# Side-chain replacements in a minibinder against RimM

The target was ribosome maturation factor RimM from an unclassified member of the Acidobacteriota, possibly a single domain of the protein.

Target sequence: MRFWSSFISHPEASFISIARITKTQGLKGAVRIELKFDHEGIFETGRRLILTTAAAGTVECEAEIEFFRRQHGRSVIKLRGIDTVSEAEKYIGAEIRIPASDLLPPKEGWFYTFQLKGCRVFAVNGEYIGTITDVLDMGGADILKVDREKKETLIPFAQSYLRKIDLDQRRVEVDLPEGLRELNE

Starting binder sequence: MIKPQENTKKMSSEEAKEFFKKFRKYLKEDNDEEILKLIEENLPYFGEDYQGKAGLERLRRRR

A model of the two together, with the target as the first chain:
Amino acid sequence: MRFWSSFISHPEASFISIARITKTQGLKGAVRIELKFDHEGIFETGRRLILTTAAAGTVECEAEIEFFRRQHGRSVIKLRGIDTVSEAEKYIGAEIRIPASDLLPPKEGWFYTFQLKGCRVFAVNGEYIGTITDVLDMGGADILKVDREKKETLIPFAQSYLRKIDLDQRRVEVDLPEGLRELNE
Amino acid sequence: MIKPQENTKKMSSEEAKEFFKKFRKYLKEDNDEEILKLIEENLPYFGEDYQGKAGLERLRRRR
Repeated sequence: MRFWSSFISHPEASFISIARITKTQGLKGAVRIELKFDHEGIFETGRRLILTTAAAGTVECEAEIEFFRRQHGRSVIKLRGIDTVSEAEKYIGAEIRIPASDLLPPKEGWFYTFQLKGCRVFAVNGEYIGTITDVLDMGGADILKVDREKKETLIPFAQSYLRKIDLDQRRVEVDLPEGLRELNE
Repeated sequence: MIKPQENTKKMSSEEAKEFFKKFRKYLKEDNDEEILKLIEENLPYFGEDYQGKAGLERLRRRR
């Protein structure tokens, strides 16, 4: 059952995984999660989530956040109605998903990596370079992985290379030195 | 969330060739120490906020 199926029909909702449950925590049903991206406020009390189990015959179920805390460098979440270790163990490996539309807009000049993935990349001269398939996080130095068939172009996510980012048209324009494009011979 | 790095130097064609040849090699080898060192040697291209040892610790935590 989808979280927000109500009066308004949503024939296809885009859901995004924001975390994965990795271990149980404590004796009262809390779990440790591994965040897919670091965004303050996503895990507020009362927010409803979709859990997708990793097992064959994947089952989506709705859950509600009771609390979220960071404890000793770990991210811990308690879901309403999951109150014992035995109950929590069923969700180890599960993905936590929300509709992409439920994310708060990023702050001005910031982007979620999923917004960038799938954008088509063009040089200033109009040449199609490829599509963003991944964003490599190198400890604060982000690099766009842009693929065109078997050719790969790596572009630092920096203003000096980025002329325009148009998320509505899913288009990114870049100004690249020839050395960054050598794989496109 | 990520933001484009500001106040960065743009690589020349030769600088980009050399940097990304090494970067692809170390990435394929899963060699985070050499990736960190490579970025530290090229900080003007990646912005002021990157910090060597702290950057490595952030990278390791995300894996």

All structures were computer models, and all effects on binding were predicted from their interfaces rather than measured.

## Helix 1 and the loop before it

Replacing S with K at binder position 13 was predicted to be unfavorable for binding. In helix 1, S13 had hydrogen-bonded to the target backbone at E178 and G179. Lysine gave up these bonds for packing on G179 and a salt bridge to target E182, while binder R58 and R62 lost their contacts. The new charge pair apparently did not repay the losses.

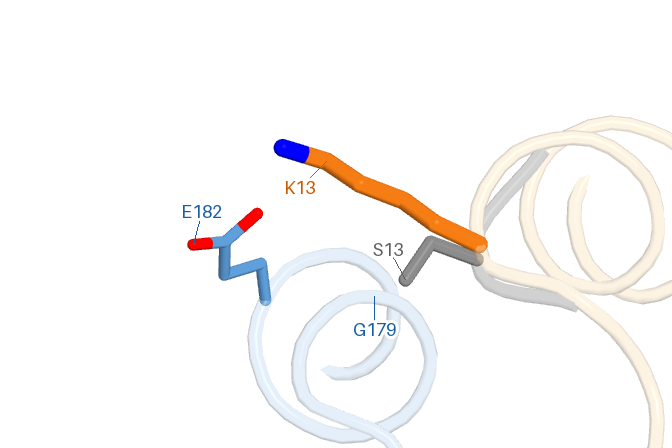
S to K at position 13 near target G179 and E182, with the old binder overlaid on the new pose, the old side chain gray, the new one orange and target residues blue. Throughout, dashed lines are the polar contacts of just the one model drawn; some don't hold up in repeat predictions, and the text doesn't count them.

The mutant with F to Y at position 20 also lost out in predicted binding. F20, in helix 1, had rested on target I143, L154, P156 and L180. Tyrosine hydrogen-bonded to the L154 backbone and reached L183 but left I143, suggesting that a hydroxyl suited this nonpolar patch poorly.

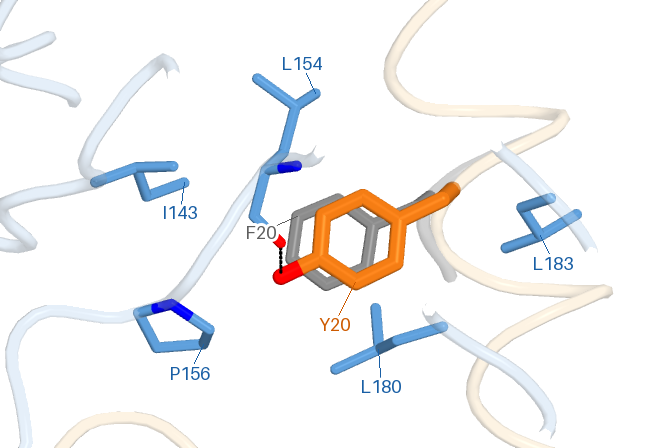
F to Y at position 20, with target I143, L154, P156, L180 and L183.

Relative to the starting sequence, K to R at position 10 together with Y to F at position 50 made a better predicted binder. Both positions lay in loops. R10 kept lysine's salt bridge to target D175 and added a hydrogen bond to the S160 backbone, despite lying near the like-charged R163. F50 stayed on target A141 but left G139 and G140. Arginine's extra hydrogen-bond donors may have helped, although neither replacement was tested alone. This mutant became the working design.

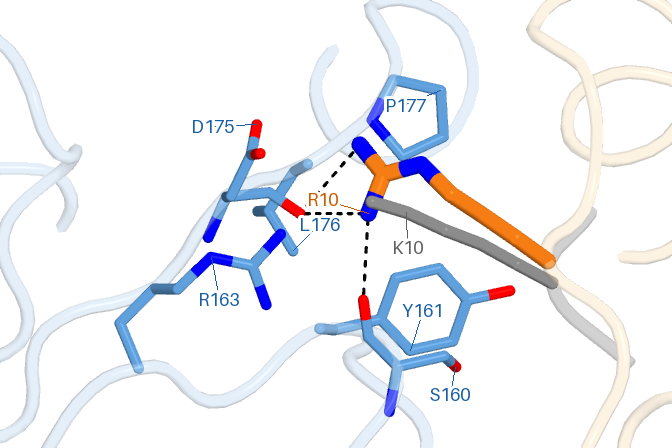
K to R at position 10, with target S160, Y161, R163 and D175.

The main computed effect of I to W at position 2 was a weaker interaction. In the N-terminal loop, I2 had packed against target T113, L116, D142 and F157. Tryptophan kept the backbone hydrogen bond to target F111, bonded to T113 and reached V135 and D137, but binder F23 lost target L136. The bulky ring may have disturbed the fit nearby.

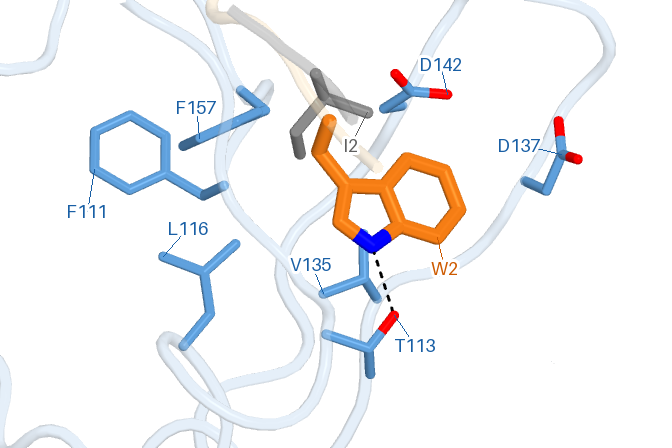
I to W at position 2, with target F111, T113, L116, V135, D137, D142 and F157.

## The helices and their neighboring loops

With F to I at position 20 and R to Q at position 60, the binder was predicted to hold the target more loosely. Isoleucine kept target L154 and L180 but exchanged P156 for L183. Position 60, in helix 3, made no lasting contact in either form. Together with the tyrosine result, this suggested a preference for a plain aromatic ring at position 20, though the second replacement could have contributed.

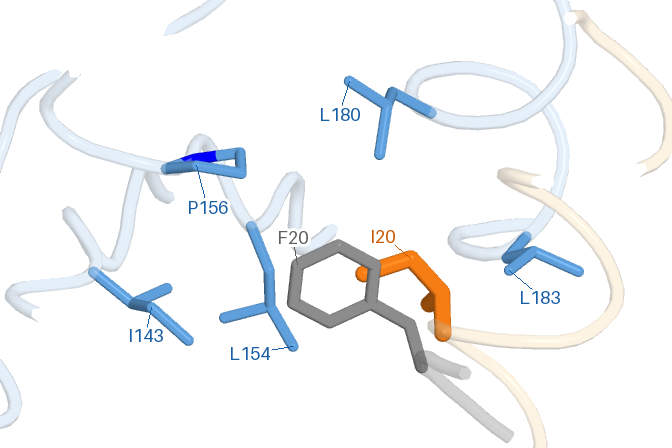
F to I at position 20, with target L154, P156, L180 and L183.

Given K to E at position 21 and F to V at position 23, both in helix 1, expected affinity fell sharply. F23 had spanned target L136, M138, I143 and L154, whereas valine reached only M138. Valine was probably too short for this hydrophobic patch. Position 21 stayed off the target, but its charge reversal could not be excluded as a cause.

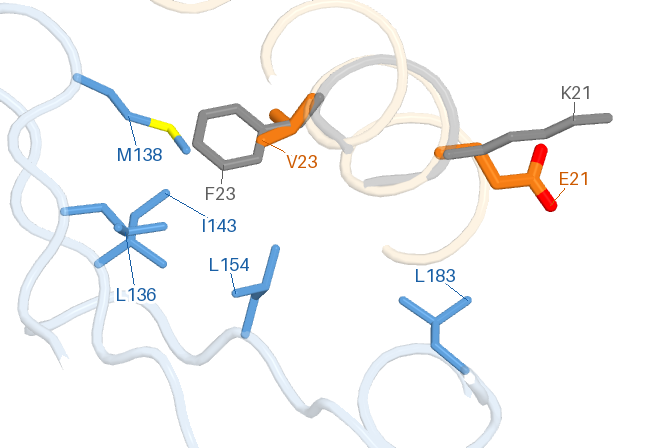
F to V at position 23 and K to E at position 21, with target L136, M138, I143 and L154.

Combining S to T at position 13 with D to N at position 49 was neutral for predicted binding, and the working design was retained. Threonine packed on target G179 in place of serine's hydrogen bond, while N49, in a loop, only grazed target G139 and G140. That bond therefore seemed dispensable, and the earlier lysine may have suffered from its length or charge.

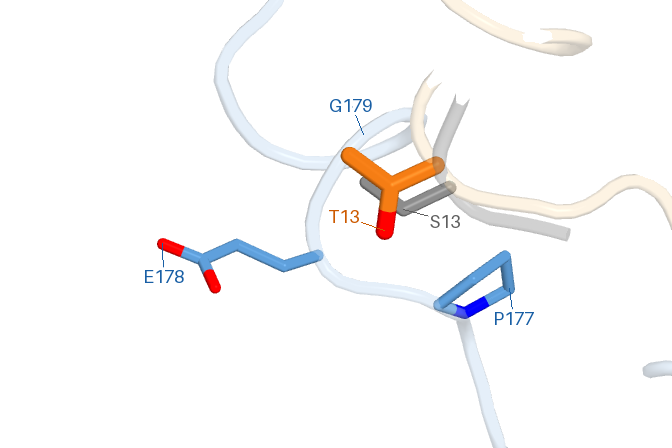
S to T at position 13, with target P177, E178 and G179.

F to M at position 23 counted as a loss for modelled binding. Like valine, methionine kept target M138 but lost L136, I143 and L154. Here the replacement came alone, so a flexible hydrophobic chain appeared to be an inadequate substitute for the ring.

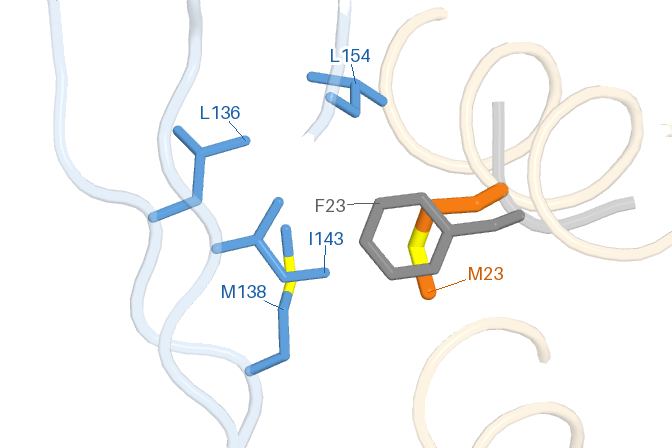
F to M at position 23, with target L136, M138, I143 and L154.

Compared with the working design, L to Y at position 36 gave an equivalent predicted binder and was not kept. L36, in helix 2, had only brushed target M138, and tyrosine made no persistent contact, so little was at stake.

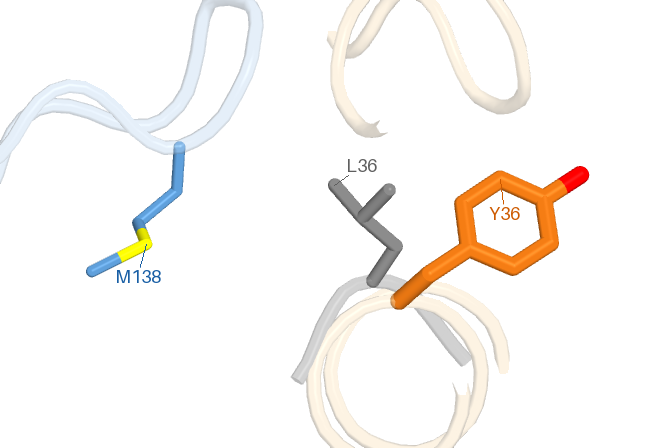
L to Y at position 36, with target M138.

## The N-terminal loop and the side of helix 1

The predicted consequence of R to E at positions 10 and 58 was a weakened interaction. E10 merely packed on target S160, losing the salt bridge to D175 and the hydrogen bonds to the S160 and D175 backbones. Position 58, in helix 3, had no stable contact before or after. An acid facing D175 was the likelier cause, though it was not isolated.

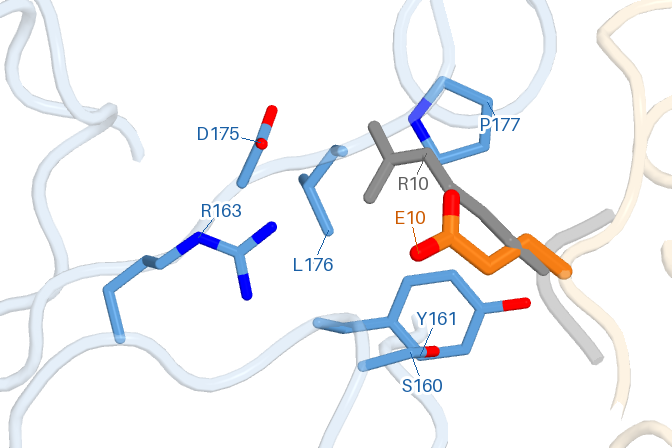
R to E at position 10, with target S160, Y161, R163 and D175.

As for F to L at position 23, the mutant was predicted to bind much like the working design, which kept F23. Leucine made only glancing contact with target M138, I143 and L154. However, binder L27 and L59 gained packing on M138, and binder R58 formed a salt bridge with target D137. These gains, absent with valine and methionine, may have compensated.

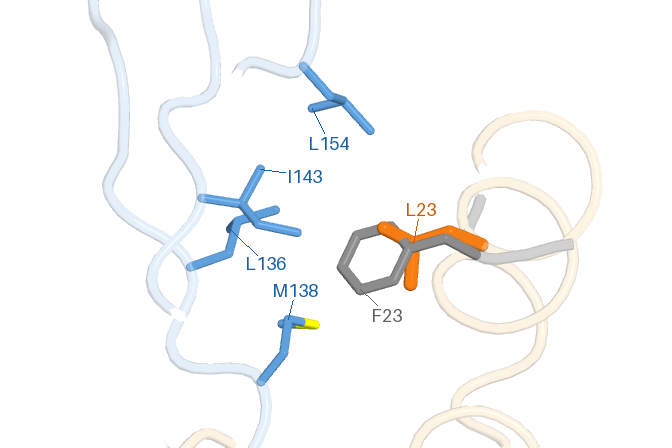
F to L at position 23, with target L136, M138, I143 and L154.

With P to L at position 4, affinity was expected to increase. P4 had packed on target F111, F157, A158 and L162. Leucine exchanged F111 for Q159 and formed a backbone hydrogen bond with target G109, while binder I2 gained target V135 and D137. Proline lacks a backbone NH, so leucine plausibly supplied a donor while preserving hydrophobic packing. This mutant became the working design.

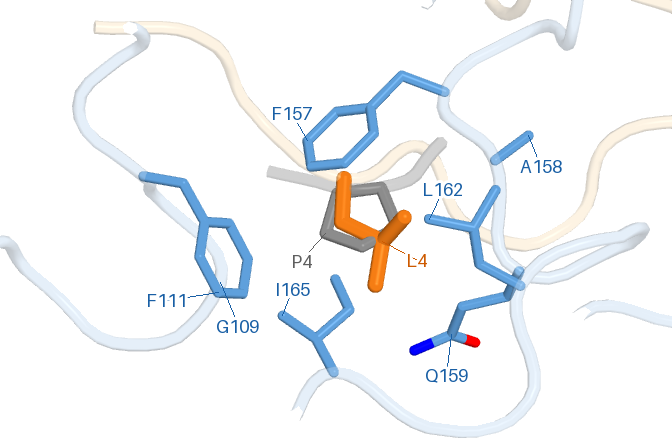
P to L at position 4, with target G109, F111, F157, A158, Q159 and L162.

The pairing of E to A at position 6 and R to F at position 24 was computed to be unfavorable. In helix 1, R24 had formed a salt bridge and a hydrogen bond with target E152 and packed on L154, but phenylalanine scarcely met either residue. In the loop, A6 lost most of its contact with target Q159. Losing the charge pair probably mattered, but the two effects were not separated.

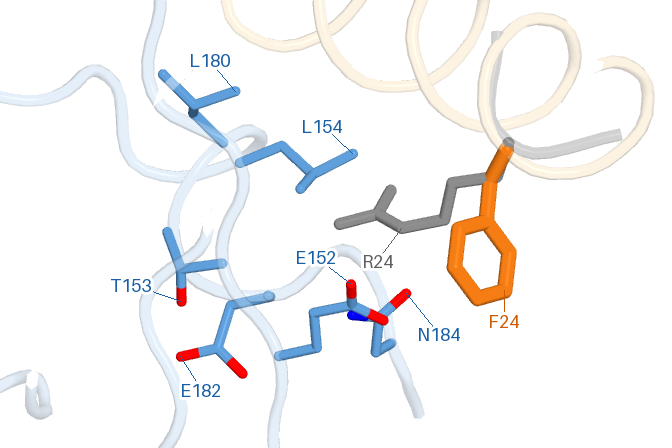
R to F at position 24, with target E152, T153 and L154.

## Around the target's M138 loop

Q to L at position 51 was a draw in predicted binding and was not carried forward. Both side chains packed on target G139, and the binder loop kept its backbone hydrogen bond to that residue. This contact seemed to depend little on side-chain polarity.

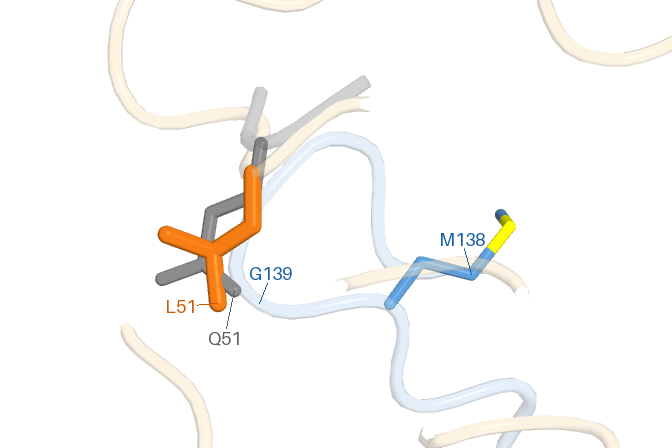
Q to L at position 51, with target M138 and G139.

Against the working design, K to L at position 9 with I to L at position 39 gave a comparable predicted binder, and neither was kept. Loop position 9 skimmed target S160 and Y161 in both forms. In helix 2, L39 covered target M138 and A141 as its isomer had.

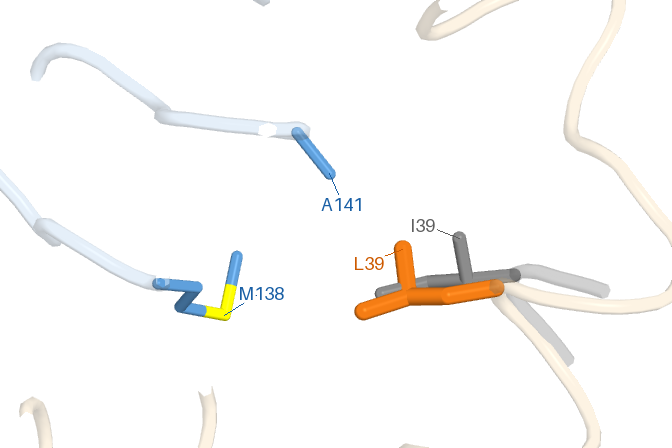
I to L at position 39, with target M138 and A141.

## What RimM wants from a binder

The best design carried P to L at position 4, K to R at position 10 and Y to F at position 50. It was predicted to bind far better than the starting sequence, with a confidently modelled interface.

Final binder sequence: MIKLQENTKRMSSEEAKEFFKKFRKYLKEDNDEEILKLIEENLPYFGEDFQGKAGLERLRRRR

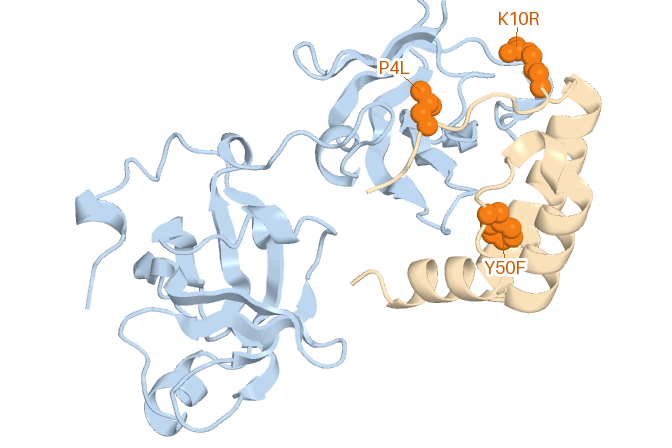
The final complex, with the target pale blue, the binder pale orange and side chains differing from the start as orange spheres.

The predictions favored an N-terminal loop that hydrogen-bonded through its backbone to target G109, F111, F157 and Q159, with aliphatic side chains at binder positions 2 and 4. In helix 1, they favored F20 against target L154, P156 and L180, and F or L at position 23, facing M138, I143 and L154. Positive charges were preferred at binder position 10, opposite target D175, and position 24, opposite target E152, although that evidence came from double mutants. Binder position 13 suited a small S or T, position 39 accepted I or L, and F50 lay against target A141.

The models argued against W at binder position 2, K at 13, Y at 20 and M at 23, and favored L over P at 4. From paired replacements, they also cautioned against E at 10, I at 20, V at 23 and F at 24.